Learning an interface one substitution at a time: a nanobody against the NlpE N-terminal domain protein of Prosthecochloris

The target is the copper resistance protein NlpE N-terminal domain-containing protein from Prosthecochloris.

Target sequence: MAKTLAEWAGTYHGILPCADCEGIETIITLNTDGTYSKTMRYLGKKPATFVDEGRFSRSPGTDCIHLSGYDCGPDHYLVGDDKLIQLDMDKQRITGTLAEHYILRKRK

Starting nanobody: QVQLQESGGGLVQPGGSLRLSCAASGSVDKILFEGWYRQPPGKQREWVATILRGGNTYYADSVKGRFAISRDNAKNTVYLQMNDLKPEDTAVYYCNALLLYSESWGQGTQVTVSS

In silico complex, binder last:
């Protein structure tokens, strides 16, 4: 059963893996008007914070969304119950022992 | 809108231990990430550890196995237990809270590891 934008709206957060840093503190807010904001704080010896904003679009008939900002890297997420799951470059879930590291939890 | 106050810094010999505290007040229910950063002499501020409200903890490679971050939710206080301290751990340690649209920093507490 597909969920509405009102059910998806909210703020999701977590620490995502980073190939060239020690992790990315990530905040994604989805708005009911189809816009998003994303804050990323790259962790390590030279921490840096970036903000990206844009619109998200939904793959028809799915709970997969695409954030259309200008950042390089993974920009597709699966919307689940109170979570966003970052998908890999082939738009697939990351499985196995690393799967938990790609989940952002919704906070109200 | 969140105020942070660090305490617990000091002078310690190599191999010693210290526990830093960070008391939070204000809109503490809005905090998404709490953590510790440090600024060694002459260097840029670097990340040390983060704790999520759900309790998950994350550490910089340089401190894994020696430092432990924890939270007492009743006191709105985050701790950094620092064990097996080394001279390179000498720095001003800052508590940080990241919220949806803002962040807060403490004023810092000096940690000096010296013979």

Residues are numbered sequentially along each chain as shown, not by an antibody scheme. The structures described here are computed models, and every effect on binding is likewise a computational call, based on how confidently a structure prediction model judged the interface; nothing was measured.

The first step makes two substitutions in the starting nanobody, L32H in CDR1 and L98R in CDR3. L32 rests against target residues H13, I27 and R107, while L98 covers I27 and R41. The pair is predicted to bind far more weakly, so the starting design remains the running best. The model finds no reliable placement for the variant, leaving no new contacts to read. A likely factor is charge: R98 would put a positive group near the target's own R41.

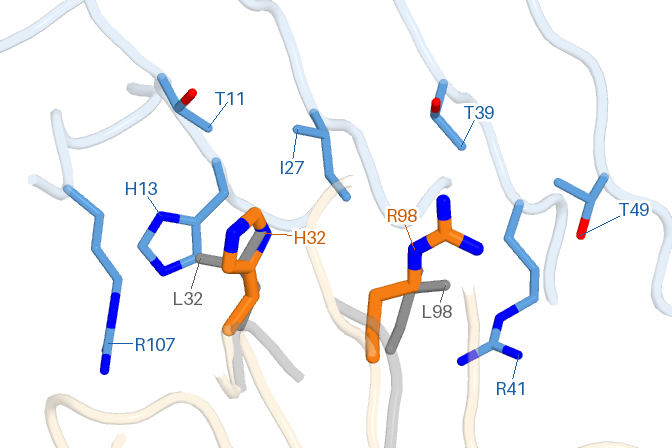
Close-up of L32H and L98R laid onto the earlier design's pose, with the old side chains gray, the new ones orange and target residues including H13, I27, R41 and R107 blue. Only one of the repeated predictions is pictured each time, with dashes for its possible hydrogen bonds; a bond that most other predictions lack is treated as absent in the text.

The next step combines L52F in CDR2 with L98A in CDR3. L52 sits against the target's I15, and L98 again covers I27 and R41. Together the substitutions are computed to be strongly unfavorable, and the running best is unchanged. No dependable pose emerges here either. Alanine is much smaller than leucine and probably leaves I27 less covered, though the share owed to F52 cannot be separated.

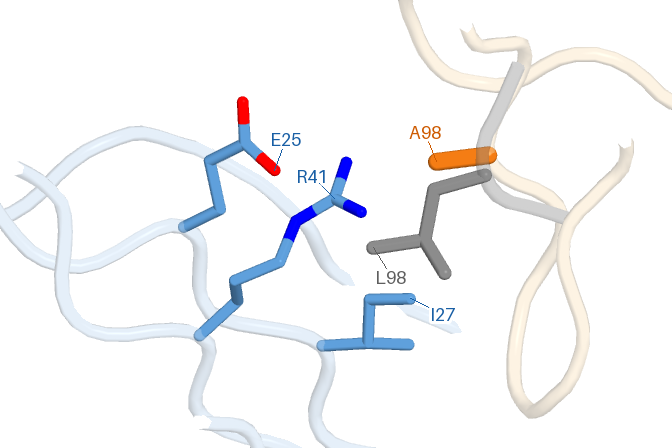
Close-up of L98A laid onto the earlier design's pose, near target residues E25, I27 and R41.

D29I and E103F come next. D29, in CDR1, makes a hydrogen bond to the target's R107 through its backbone; E103, in CDR3, forms a salt bridge with the target's R41. Predicted affinity is far lower, and the starting design still leads. The variant has no trustworthy pose. Phenylalanine carries no charge to pair with R41, which may explain part of the loss, but the effect of I29 is mixed in.

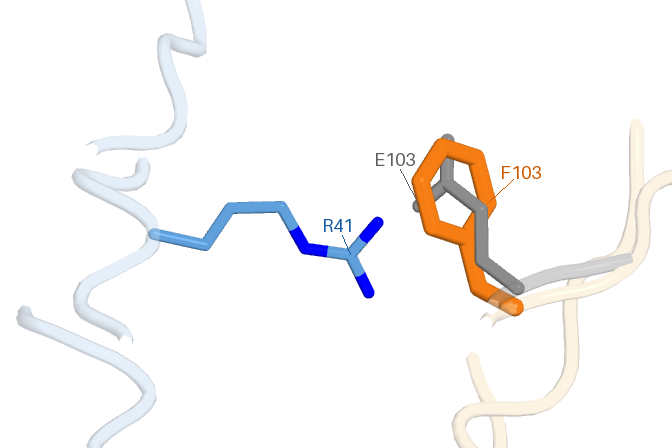
Close-up of E103F laid onto the earlier design's pose, facing target residue R41.

The following step pairs F33Y in CDR1 with T50R in CDR2. F33 has broad contact with the target, touching H13, G14, I15, E25, T26 and I27. T50 lies against I15 and hydrogen-bonds to E25. The combination is predicted to be severely damaging and is not carried forward. With no confident model of the variant, the cause stays open; arginine's bulk in place of a small threonine is one plausible problem.

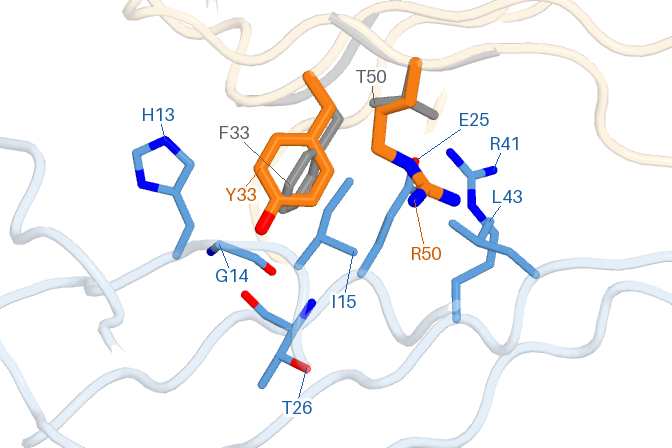
Close-up of F33Y and T50R laid onto the earlier design's pose, with target residues including H13, I15, E25 and T26.

Two CDR3 leucines change in the next step, L98I and L100K. L98 covers the target's I27 and R41, whereas L100 makes only light contact with T11, I27 and T29. The variant is predicted to bind far more weakly, so the running best stands. Its interface is not modelled with any confidence. Lysine brings a charge to a spot beside apolar I27, a likely cost, but I98 may contribute too.

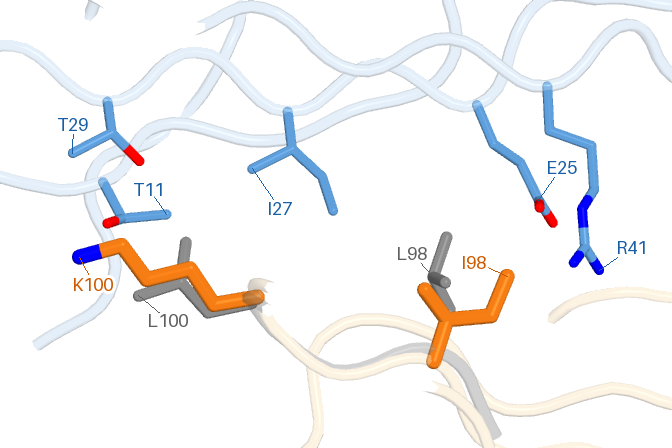
Close-up of L98I and L100K near target residues T11, E25, I27, T29 and R41.

The next step makes N96S and L100I, both in CDR3. N96 hydrogen-bonds to the target's R41, and L100 has the same light contacts as before. This pair is predicted to bind more tightly and becomes the running best. S96 keeps the hydrogen bond to R41. I100 now rests against T11, and its backbone hydrogen-bonds to T39. Nearby, L98 gains contact with T39 and Y101 with S37, while D29 loses its backbone bond to R107. Closer seating of CDR3 probably helps, though neither substitution can claim the gain alone.

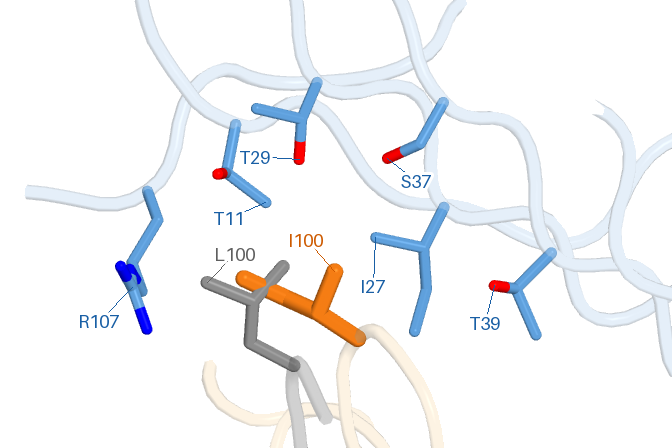
Close-up of L100I near target residues T11, I27, T29, S37, T39 and R107.

From this new design, a step introduces L99T and I100F. L99 only grazes the target's I27 and T39; I100 has the contacts just described. The pair is computed to be unfavorable, and the running best is kept. T99 still touches I27 lightly, but F100 loses both its hold on T11 and its backbone hydrogen bond to T39, and Y101 comes away from S37. The larger ring may not fit where isoleucine does, although L99T could also play a part.

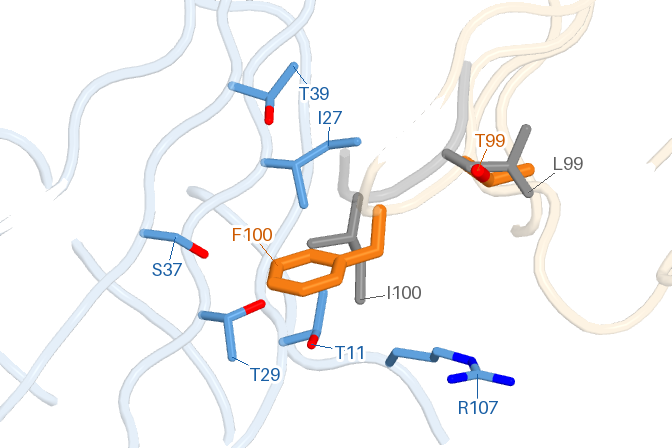
Close-up of L99T and I100F near target residues T11, I27, T29, S37, T39 and R107.

L98F and Y101L make up the next step. L98 covers the target's I27, T39 and R41, and Y101 lies against S37 and V51. Predicted affinity is lower, so neither substitution is retained. F98 actually reaches more of the target, adding E25 and T49, while L101 keeps only faint contact with S37 and T39. The loss of the tyrosine's contact with V51 is a possible cause, but this pair alone cannot settle it.

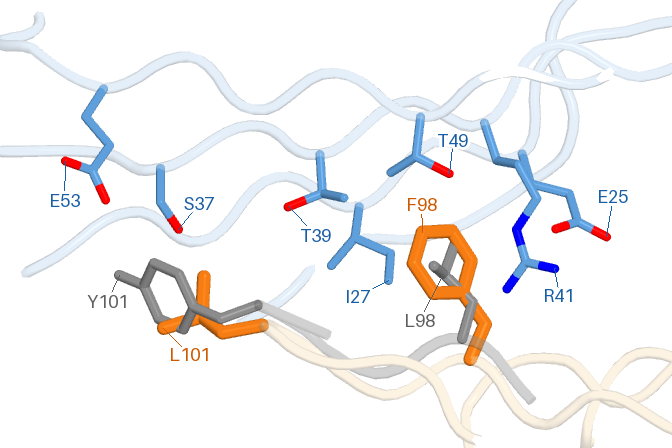
Close-up of L98F and Y101L near target residues including E25, I27, T39, R41 and T49.

The next step joins A97S to L98R. A97 has only slight contact with the target's R41; L98 holds its place over I27, T39 and R41. The result is predicted to be severely damaging, and the running best is unchanged. Again the model offers no reliable pose. The inference from charge applies once more: an arginine at 98 would sit near the target's R41, and like charges repel.

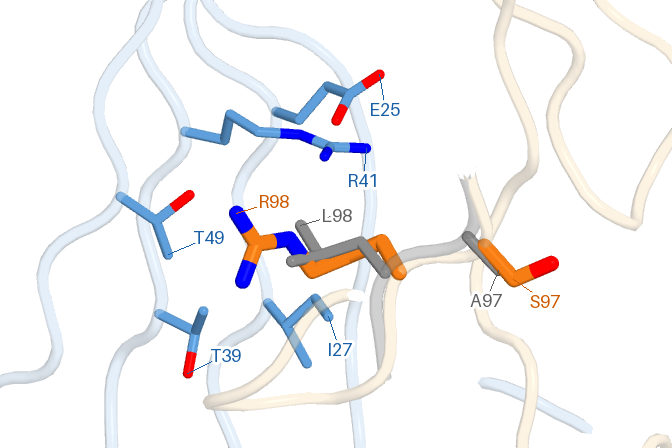
Close-up of A97S and L98R laid onto the earlier design's pose, near target residues E25, I27, T39, R41 and T49.

F33N and Y101Q follow. F33 makes its broad contact with H13, G14, I15, E25, T26 and I27 of the target, and Y101 lies against S37 and V51. The variant is predicted to bind more weakly and is set aside. N33 touches only E25, to which it hydrogen-bonds, and T50 loses its own bond to that residue. Q101 keeps its neighbors and adds a hydrogen bond to E53. Giving up so much apolar contact at 33 probably outweighs the new polar bonds.

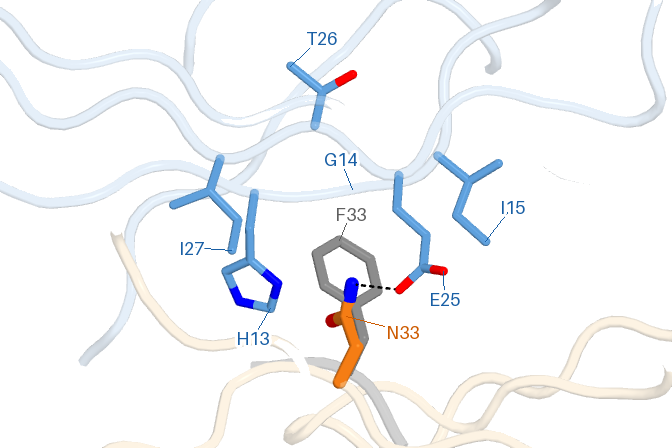
Close-up of F33N near target residues H13, G14, I15, E25, T26 and I27.

Two CDR2 substitutions come next, T50K and G54Q. T50 lies against the target's I15 and hydrogen-bonds to E25, while G54 makes slight contact with H13. Together they are computed to be strongly unfavorable, so the running best stands. No confident interface is modelled. Lysine's opposite charge to E25 does not rescue the pair; its length, where a small threonine sits, may be a problem, as may the bulk of Q54.

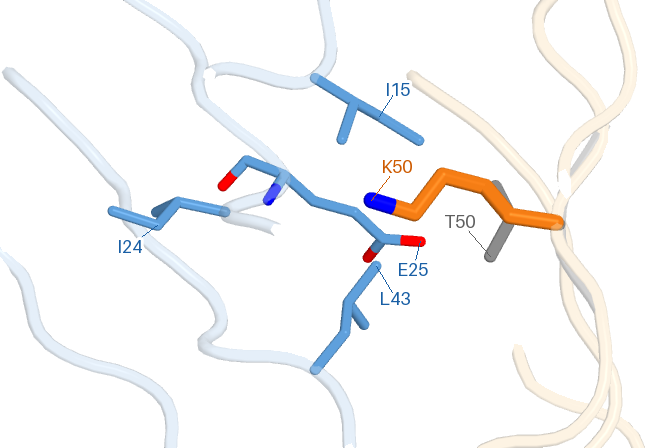
Close-up of T50K laid onto the earlier design's pose, near target residues I15, I24, E25 and L43.

A single substitution follows, R53D in CDR2. R53 sits against the target's R107, placing two positive side chains together. The change is predicted to be advantageous and becomes the running best. D53 forms a salt bridge with R107 and also touches H13, while the backbones of D29 and I31 each hydrogen-bond to R107. Replacing a like charge with an opposite one is the likely reason.

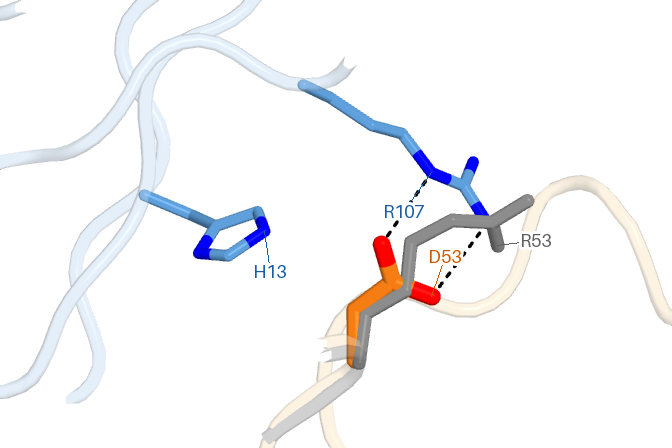
Close-up of R53D near target residues H13 and R107.

The next step makes L32F in CDR1 and L52E in CDR2. L32 rests against the target's H13, I27 and R107, and L52 against I15. The double variant is predicted to bind more tightly and is carried forward as the running best. F32 keeps its predecessor's contacts and adds T11. E52 leaves I15 but touches H13 and hydrogen-bonds to it. Wider aromatic coverage and a new polar bond could both help; the step does not show which matters more.

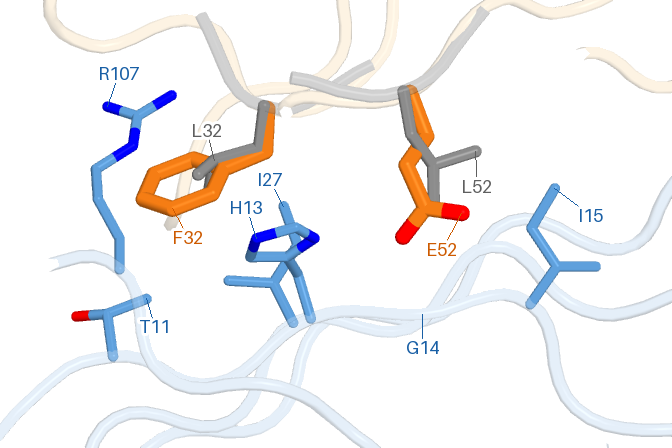
Close-up of L32F and L52E near target residues T11, H13, G14, I15, I27 and R107.

L98F now appears by itself. L98 covers the target's I27, T39 and R41. Alone, the substitution is predicted to bind more weakly, and leucine stays. F98 touches everything L98 did, plus E25, M40 and T49, so the contacts do not explain the drop. Perhaps the bulkier ring is accommodated at some cost the contact list does not show.

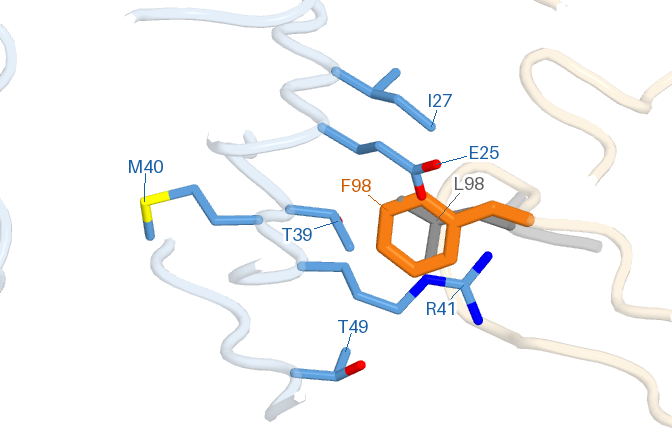
Close-up of L98F near target residues E25, I27, T39, M40, R41 and T49.

F33H and E103I come together in the next step. F33 still has its six target neighbors, H13, G14, I15, E25, T26 and I27; E103 pairs with R41 in a salt bridge and hydrogen-bonds to T49. Predicted affinity is far lower, leaving the running best as it was. H33 hydrogen-bonds to H13 and E25 but no longer covers I15, T26 or I27. I103 touches R41 and T49 without the charge pairing. E52 also loses its contact with H13. Either loss, of apolar cover or of charge pairing, could contribute.

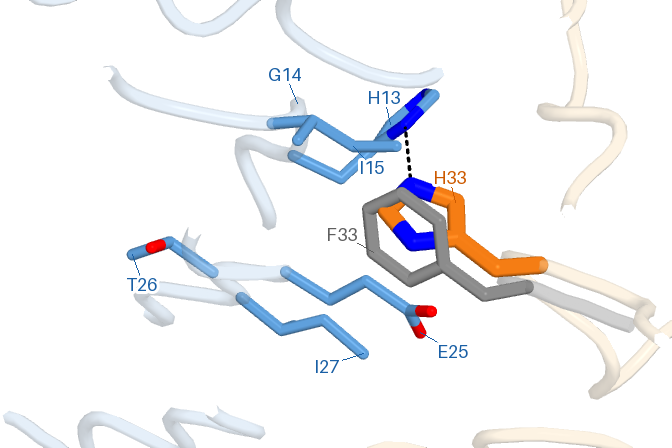
Close-up of F33H near target residues H13, G14, I15, E25, T26 and I27.

The next step is I100V in CDR3. I100 rests against the target's T11, and its backbone hydrogen-bonds to T39. The substitution is predicted to be tolerated, with affinity about the same, and the running best is not replaced. V100 keeps the backbone bond but loses the contact with T11. Valine resembles isoleucine in shape and is only slightly smaller, which may be why so little changes.

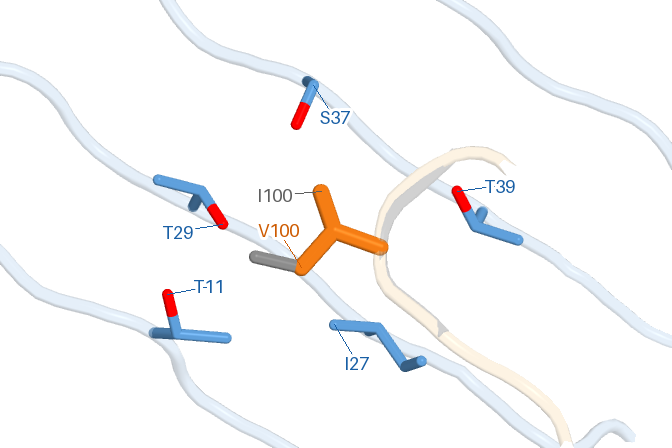
Close-up of I100V near target residues T11, I27, T29, S37 and T39.

D53G and Y58F, both in CDR2, form the next step. D53 touches the target's H13 and forms the salt bridge with R107; Y58 lies against I15. The pair is computed to be nearly neutral, and the running best is retained. G53 only grazes R107, and E52 loses its contacts with H13, while F58 still covers I15. The contacts alone would suggest a loss, so their individual value is uncertain. Glycine, like aspartate, avoids setting a positive charge beside R107.

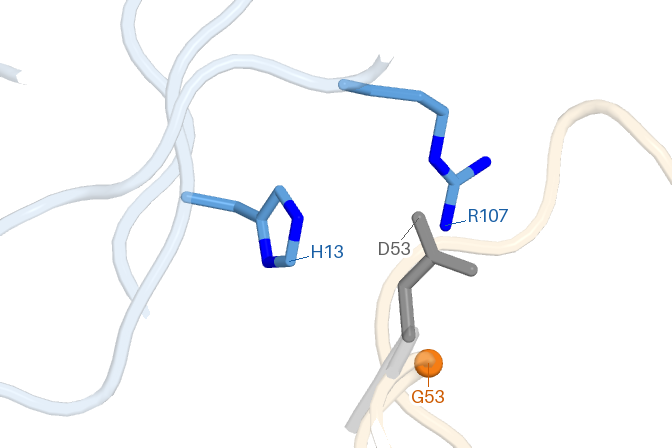
Close-up of D53G near target residues H13 and R107.

The overall best is therefore the design that carries N96S, L100I, R53D, L32F and L52E. It is predicted to bind far more tightly than the starting nanobody, with a confidently modelled interface.

Best design: QVQLQESGGGLVQPGGSLRLSCAASGSVDKIFFEGWYRQPPGKQREWVATIEDGGNTYYADSVKGRFAISRDNAKNTVYLQMNDLKPEDTAVYYCSALLIYSESWGQGTQVTVSS

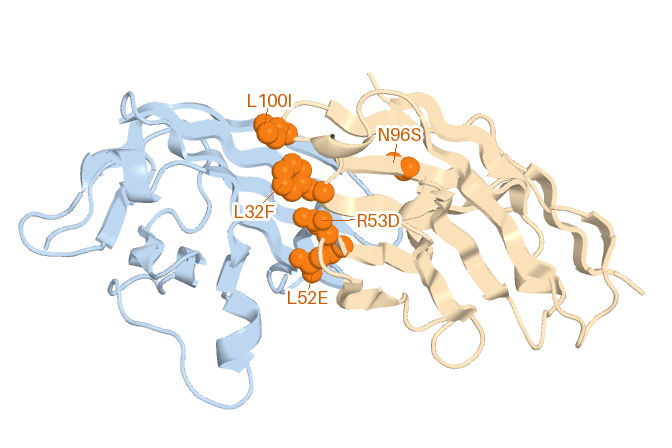
The whole final complex, with the target pale blue, the binder pale orange and the side chains that differ from the start shown as orange spheres.

What the predictions favor is an apolar center with well-placed charges around it. At binder position 33, keep phenylalanine, which covers the target from H13 to I15 and from E25 to I27; tyrosine, asparagine and histidine all appear in weaker variants, though each came with a second substitution. At 98, keep leucine over I27, T39 and R41. Phenylalanine is worse there even alone, and arginine, alanine and isoleucine occur only in failing pairs. At 100, a branched apolar side chain suits the spot near T11 and T39: isoleucine and valine score alike, whereas lysine and phenylalanine sit in weaker pairs.

Around that center, charge matters. R107 favors a neighbor at 53 that is not positive; aspartate improves on arginine, and glycine, tested with Y58F, does about as well. E103 faces R41, and both pairs that replace it with an apolar residue fail. At 50, the small, polar threonine beside I15 and E25 looks safer than arginine or lysine, with the same caution about pairs. Phenylalanine at 32 and glutamate at 52 are good choices together, as are serine at 96 and isoleucine at 100, but their separate merits are unresolved. Tyrosine at 101 is best left alone, since both pairs that change it weaken predicted binding. Above all, avoid positive charge near R41 and R107, and do not trade broad apolar cover for a few hydrogen bonds.